Designing a minibinder against bacterial chorismate mutase

This site poses a mixed chemical problem: nonpolar side chains on the target's helices lie among acidic and basic residues and stretches of loop backbone. A binder has to cover the greasy surface while giving nearby polar groups suitable partners.

The target is a bacterial chorismate mutase, with this sequence: MEKVWVRGIRGAVTVSENSKSAICEATKELLLAIVRENEISPEDIISIIFSATPDLNAAFPAEAARQLGWLTVPLLCTTEIPVPGALEKCIRVLVHAYTSRKQEEVRHVYLREAVRLRPDLVSKDHSESG

The starting design is a 70-residue minibinder with two helices joined by a loop: GYLEYLRRKRDSWLALYQQERGIYEKERGKMSPSLRKAKQEFFVGAEARIARKQKAVEEQEAREAAAANQ

Co-folded model of the target and the binder:
């Protein structure tokens, strides 16, 4: 018997340039990785909240979900807080979805230069590989 | 019940796979190498996952058929 929970899944990816095609392609890669790693489908997704750093304003990242055909998933785009020195050209997501996974089993996904935002994985990987 | 849950998870993944495969076949020539690689990795994983889910459905169907014969 599997109990189903609502879980939050974090993700982030960097974008090579401020263009609609680059924003949408990076965001599609991120969303596909999230559903693959967590074994969920769009029907399990309650909502996706996107943030984009201010240097990414050529398109809404949410258009990527539409391009994937996820037409019934509620989406919201926001501007990321422009903290000086923070990672630039970055799209972050928070996905809320139904899953039977425990909180510690949820797979948060960080792609490209956004791996810098995953401190325990990046720190752990460097320590173990060292 | 449990069989219905297993079938729903299998069908959801099949639907997702088929949709993404269709988009890929229409648009791959316009995709960046990075996106094509991400889609290929998704397809490989999805195919294996769907196969495992189908096997789980078949095993559960057999268990319920055997129980119905008792």
């Amino acid at each position: 018997m599997e109990k189903v929970w609502v879980r939050g899944i974090r993700g982030a990816v960097t974008v090579s340039e401020n263009s609609k095609s680059a924003i949408c392609e990076a965001t599609k890669e991120l969303l596909l990785a999230i559903v693959r790693e967590n074994e969920i489908s769009p029907e399990d997704i309650i909502s996706i909240i996107f943030s984009a750093t201010p240097d990414l304003n050529a398109a809404f990242p949410a258009e990527a979900a539409r391009q994937l055909g996820w037409l019934t998933v509620p989406l919201l785009c926001t501007t990321e807080i422009p903290v000086p020195g923070a990672l630039e050209k970055c799209i972050r997501v928070l996905v809320h979805a139904y899953t039977s996974r425990k909180q510690e089993e949820v797979r948060h996904v960080y792609l490209r230069e956004a791996v810098r935002l995953r401190p325990d994985l990046v720190s752990k990987d460097h320590s173990e590989s060292g | 019940g449990y069989l219905e849950y297993l079938r729903r998870k299998r069908d959801s993944w099949l639907a997702l796979y088929q949709q993404e495969r269709g988009i890929y076949e229409k648009e791959r020539g316009k995709m960046s190498p990075s996106l094509r690689k991400a889609k290929q990795e998704f397809f490989v994983g999805a195919e294996a996952r769907i196969a495992r889910k189908q096997k789980a459905v078949e095993e559960q169907e057999a268990r319920e058929a055997a129980a119905a014969n008792q």

Every structure and outcome here comes from computer modelling of the interface, and none was measured in a laboratory. Each candidate is built on the best design so far and compared with it. All mutations are in the binder, and target residues are marked as such.

What does K9Q do in the first helix?

Prediction: The candidate is inferior by the score. K9 forms a salt bridge with target D44, whereas the glutamine version has no reliable pose. A neutral amide cannot pair charges with aspartate, which probably explains the loss.

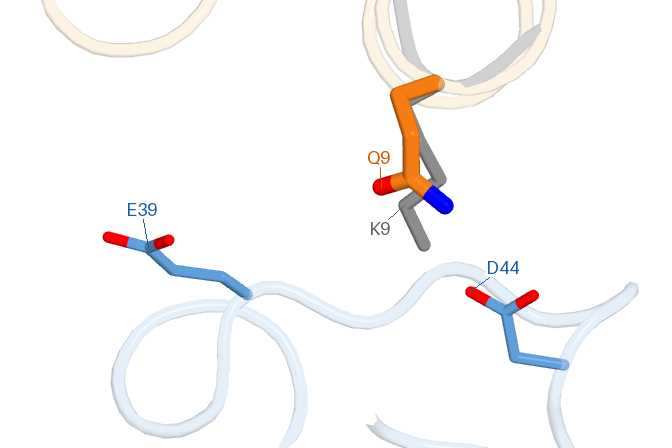
K9Q overlaid on the earlier pose near target E39 and D44, with the old side chain gray, the new one orange and target residues blue. Dashes in these pictures mark polar contacts in a single prediction; some don't hold up in repeat predictions, and the text doesn't count them.

How do E20L and E41D fare, one in each helix?

Prediction: The calculation strongly disfavors them. E20 rests against target L68, and E41 only grazes target R36. Leucine might seem a natural neighbor for another leucine, yet the model cannot place this candidate with confidence. The pairing hides which mutation is responsible.

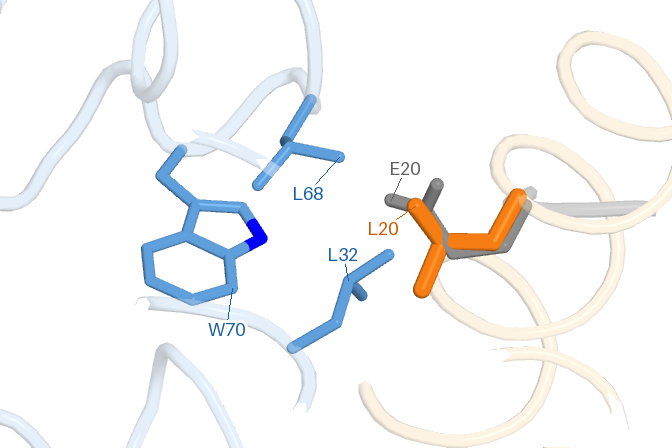
E20L beside target L32, L68 and W70.

What happens with E20R?

Prediction: It is expected to destabilize the complex greatly. Arginine reverses the charge and adds length where E20 meets target L68, and no dependable pose remains. Either difference could matter.

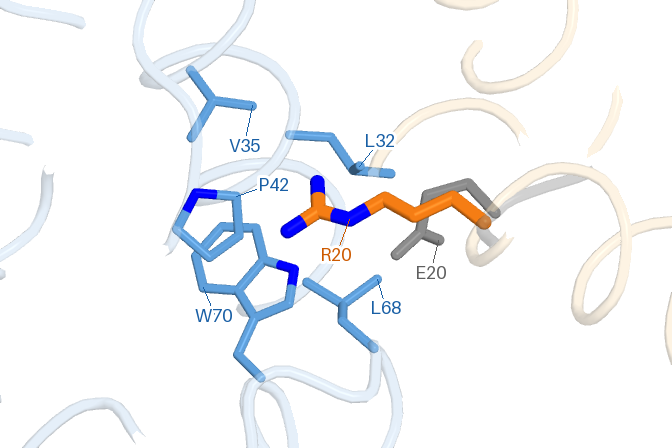
E20R overlaid on the earlier pose near target L32, L68 and W70.

What about the neighboring mutations Q19M and E20F?

Prediction: This candidate is far inferior by the score. Q19 hydrogen-bonds to the backbone of target L68 and lies against target G69. Methionine cannot donate that bond, while phenylalanine puts a bulky ring in place of E20. Either could explain why the binder's placement becomes uncertain.

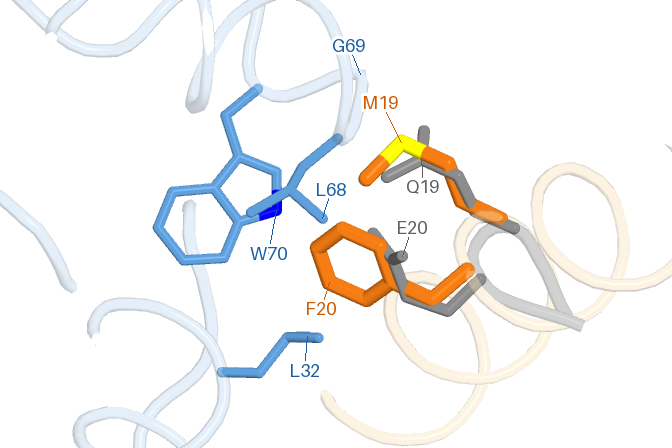
Q19M and E20F overlaid on the earlier pose near target L68, G69 and W70.

How does E20D combine with F42L?

Prediction: The pair is heavily disfavored by the calculation, with no convincing pose. In the second helix, F42 covers target L32 and V35, and leucine offers less surface for that job. Aspartate keeps the charge of E20 but shortens its reach. Their separate effects are unknown.

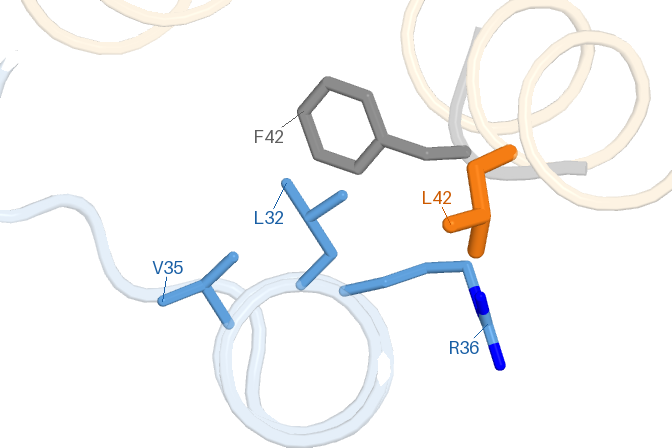
F42L overlaid on the earlier pose near target L32, V35 and R36.

What does S34R do early in the second helix?

Prediction: It is superior by the score and is carried forward. S34 hydrogen-bonds to target E29, whereas R34 lies against both E29 and target R112. The longer side chain may help by covering more surface. The gain comes despite the like charge of R112 and a lost hydrogen bond between the binder's L35 backbone and target E29.

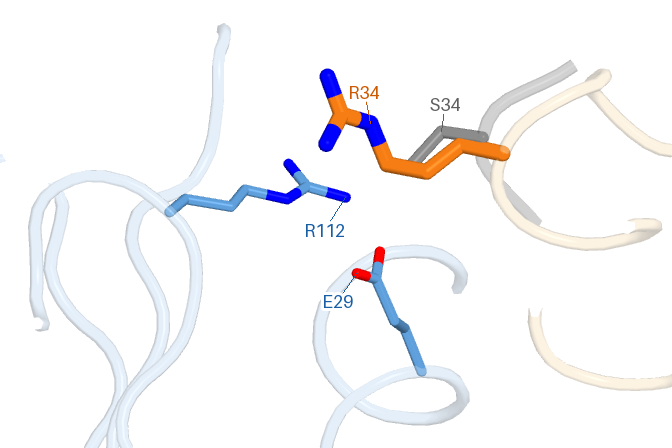
S34R beside target E29 and R112.

What follows from E20K with K39M?

Prediction: A large destabilization is computed, and the pose becomes unreliable. In the best design so far, E20 touches target L68 and also hydrogen-bonds to target W70. Lysine cannot accept a bond from the tryptophan's ring NH. Methionine could plausibly replace K39 against target L32, but its own effect is hidden.

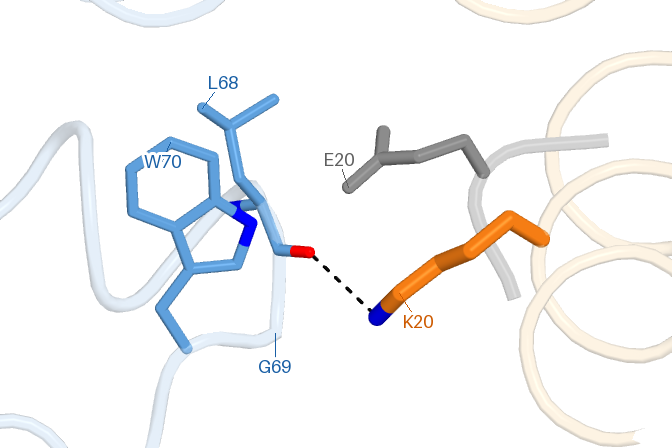
E20K beside target L68, G69 and W70.

How do F42M and R52K fare in the second helix?

Prediction: The score rates them far inferior, and the model finds no trustworthy pose. Methionine trades the flat ring over target L32 and V35 for a flexible chain. Lysine keeps the charge of R52 but may reproduce its salt bridge to target E39 poorly. Neither can be blamed alone.

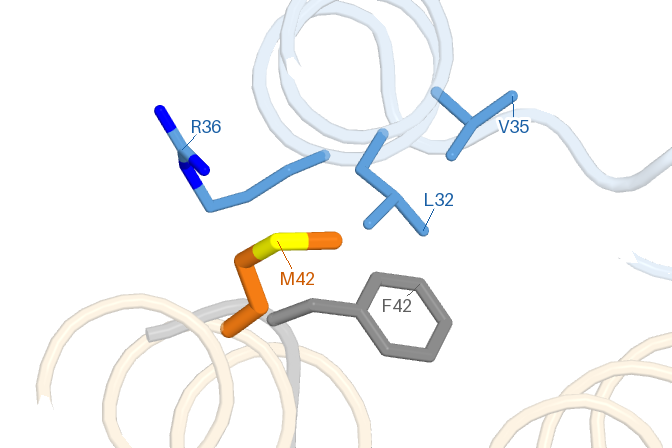
F42M overlaid on the earlier pose near target L32, V35 and R36.

What does L16F do in the first helix?

Prediction: The score is essentially unchanged, and the mutation is not kept. L16 sits against target S41 and P42, and phenylalanine also reaches target V35 and W70. The contacts do not explain why this wider coverage brings no gain.

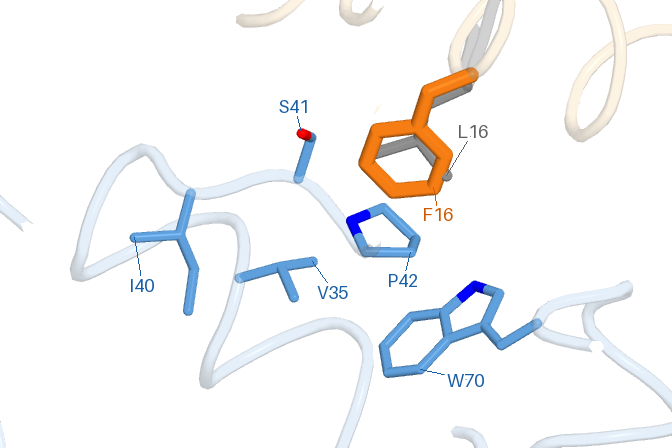
L16F among target V35, S41, P42 and W70.

What about L16A together with L35A?

Prediction: They are expected to destabilize the complex severely. L16 covers target S41 and P42, while L35, in the second helix, lies along target E25 and K28. Trimming both to methyl groups probably removes too much packing, and no reliable pose survives.

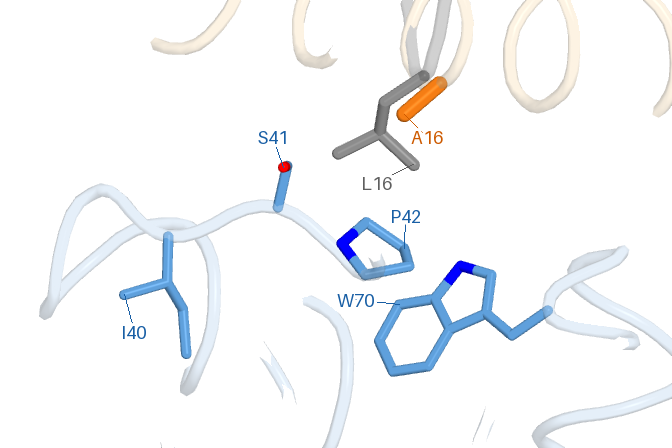
L16A overlaid on the earlier pose near target S41, P42 and W70.

How do E41Q and F42L fare side by side?

Prediction: The calculation strongly disfavors this candidate and cannot settle its position. Glutamine removes a negative charge that brushes target R36, and leucine shrinks the cover over target L32 and V35. Every candidate replacing F42 fares poorly, suggesting that the ring matters, but each carries another mutation.

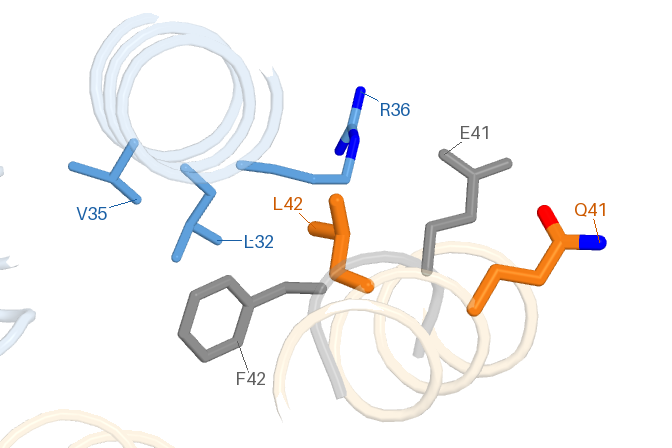
E41Q and F42L overlaid on the earlier pose near target L32, V35 and R36.

What happens with R49K in the second helix?

Prediction: It is predicted to destabilize the complex. R49 lies against target E39, forms a salt bridge with it and hydrogen-bonds to the backbone of target R36. K49 merely skims E39. Charge alone seems insufficient here, probably because arginine's longer, branched end can engage several partners.

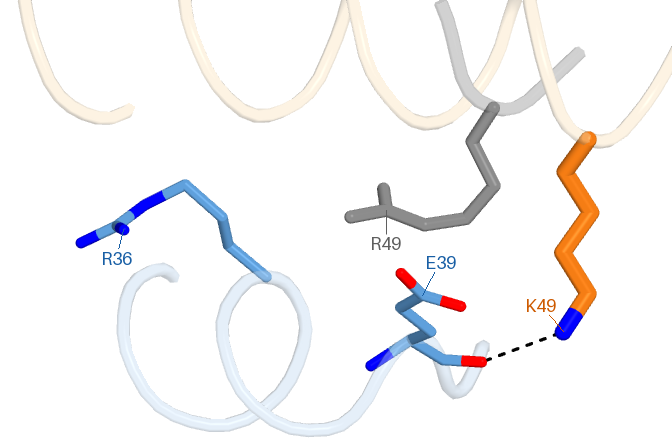
R49K beside target R36 and E39.

What do K30R and S32T do around the binder's loop?

Prediction: The pair is inferior by the score. K30 just reaches target E25, while R30 has no persistent target contact. T32 keeps the hydrogen bond from S32 to target E25 and adds packing there. These small shifts do not clearly explain the decline.

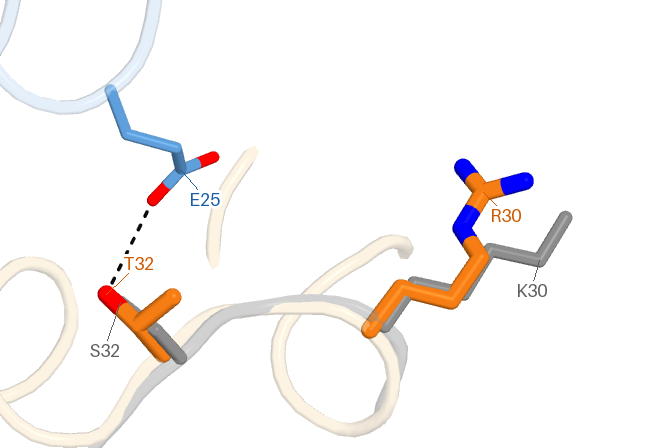
K30R and S32T near target E25.

How does E20D fare with E41K?

Prediction: The candidate is far inferior by the score and has no dependable pose. Aspartate may be too short to preserve the contacts of E20 with target L68 and W70. Lysine at 41 also brings positive charge near target R36, so either mutation could contribute.

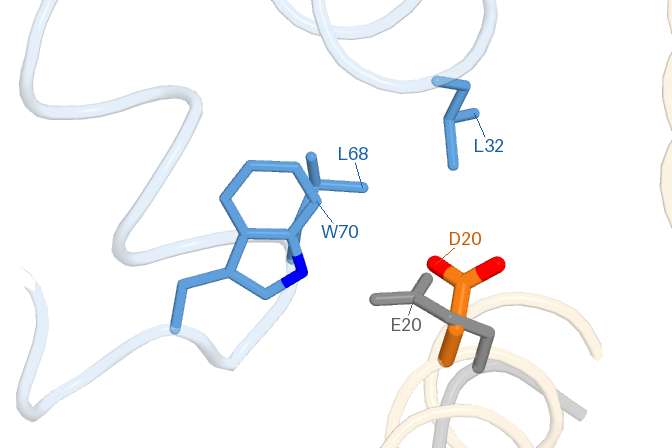
E20D overlaid on the earlier pose near target L32, L68 and W70.

What does E20L do alone?

Prediction: It is sharply disfavored by the calculation, again without a reliable pose. Leucine could in principle pack against target L68, but it cannot hydrogen-bond to target W70. This mutation is enough to cause a large loss, suggesting that the position needs more than nonpolar surface.

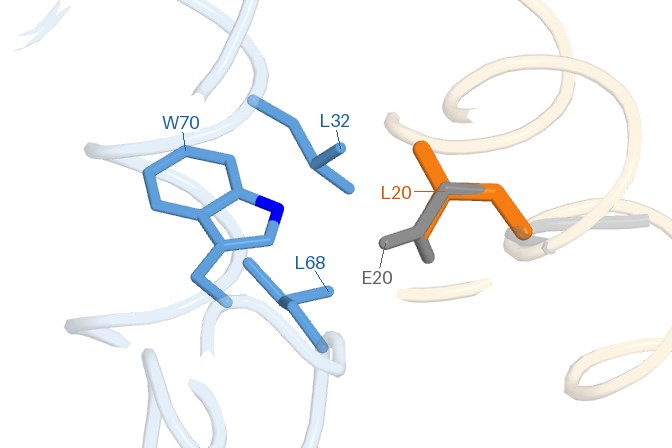
E20L beside target L32, L68 and W70.

What about I23W with R52K?

Prediction: The pair is expected to destabilize the complex greatly, leaving its geometry uncertain. I23, in the first helix, rests on target L68, where tryptophan may be too bulky. R52K again alters the partner of target E39, so the cause stays unresolved.

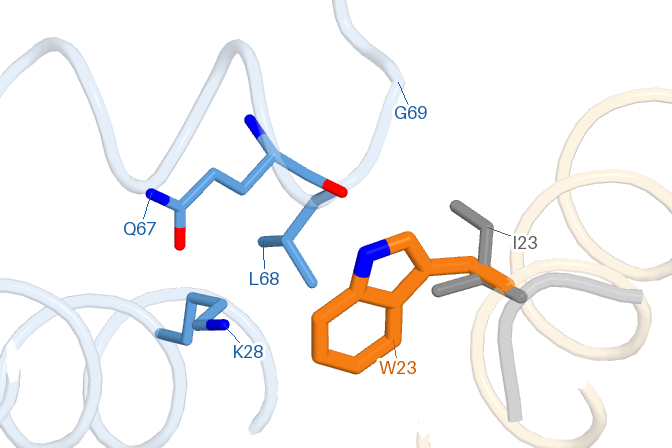
I23W overlaid on the earlier pose near target K28, Q67, L68 and G69.

How does L16F combine with G45S?

Prediction: The calculation strongly favors the pair, and both are carried forward. F16 again extends the packing on target S41 and P42 to V35 and W70. In the second helix, G45 has no lasting target contact, but S45 meets target R36. R34 gains a salt bridge to target E29, while Q19 and R49 lose their hydrogen bonds to the backbone of target L68 and R36, respectively.

Since L16F alone changes little, G45S appears to make the difference, though it may need F16 alongside it. Serine adds contact and may also stiffen the helix relative to glycine.

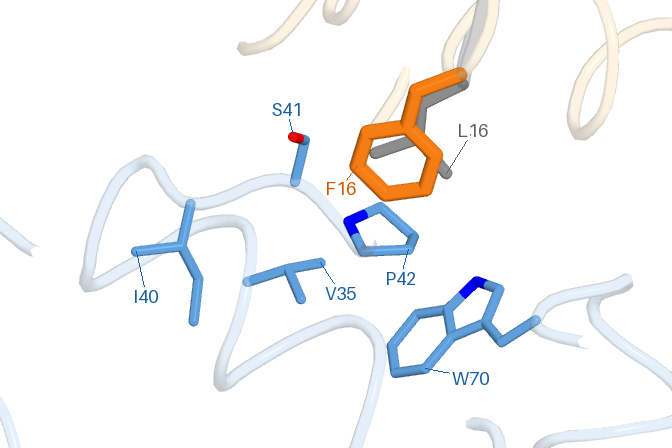
L16F among target V35, S41, P42 and W70.

What follows from K9R with K39Y?

Prediction: Together they are expected to stabilize the complex, and both are kept. R9 preserves the salt bridge to target D44. Y39 touches target L32, as K39 does, and also reaches target L68, a nonpolar surface suited to its ring. Q19 regains its bond to that leucine's backbone, while E20 stops packing against it. The credit cannot be divided between the mutations.

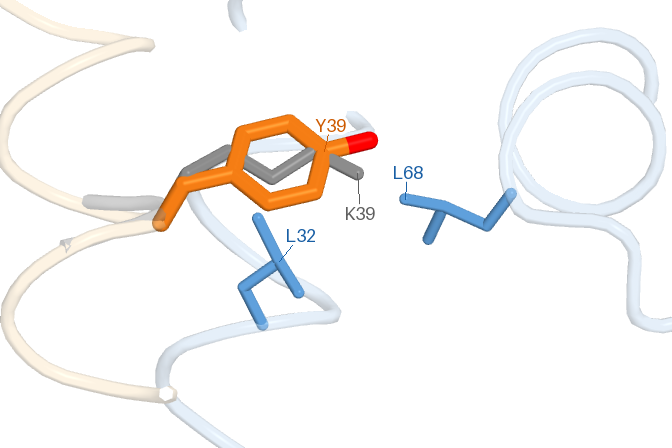
K39Y beside target L32 and L68.

What does E20R do in this setting?

Prediction: It is far inferior by the score. R20 lies against target L68 and hydrogen-bonds to its backbone, but the bond from E20 to target W70 is gone. F16 also loses contact with W70, and Q19 loses its bonds to the backbone of target L68 and G69. Arginine seems to gain its contacts at its neighbors' expense.

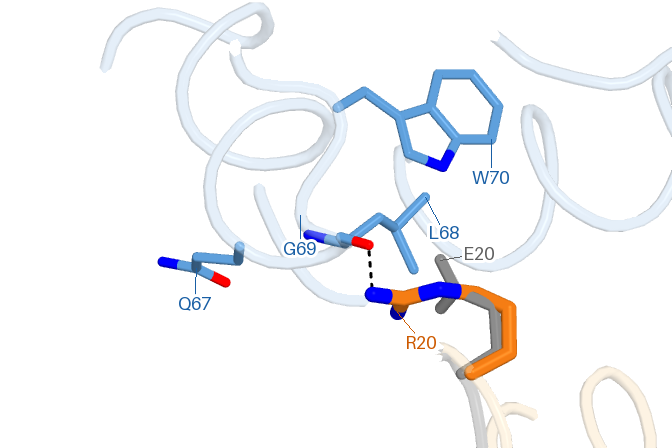
E20R beside target Q67, L68, G69 and W70.

The best design overall carries K9R, L16F, S34R, K39Y and G45S. It is far superior to the start by the score, and its interface is predicted with confidence.

Its sequence is: GYLEYLRRRRDSWLAFYQQERGIYEKERGKMSPRLRKAYQEFFVSAEARIARKQKAVEEQEAREAAAANQ

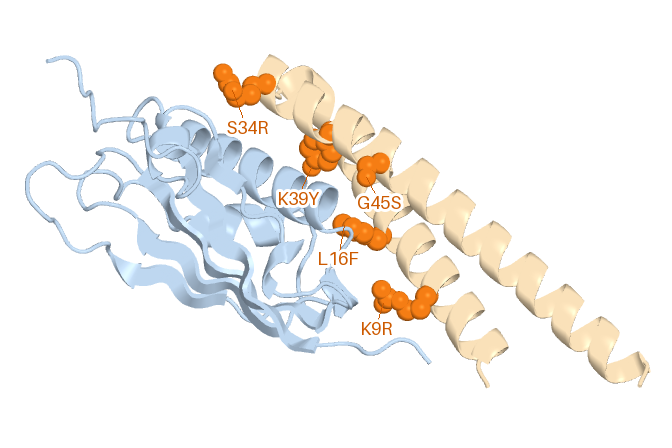
The final complex, with the target pale blue, the binder pale orange and side chains that differ from the start as orange spheres.

What does this target want from a binder?

The predictions favor a nonpolar center, with binder F16, I23, Y39 and F42 covering target L32, V35, P42, L68 and W70, flanked by binder W13 and L35. Beside it they favor glutamate at 20, hydrogen-bonded to target W70, and retain Q19 against the target's backbone. Every candidate that replaces E20, whether with a shorter, nonpolar or positive side chain, is strongly disfavored.

Around the rim, the calculation favors a positive residue at 9 for target D44, arginine at 49 for target E39, arginine at 34 near target E29, and serine at 45 against target R36, at least alongside F16. Binder R8, E41 and R52 add salt bridges to target E43, R36 and E39, respectively. The predictions argue against replacing E20, neutralizing position 9 or substituting lysine for R49. On evidence from paired mutations only, they also discourage replacing F42 or R52, enlarging I23 and trimming positions 16 and 35.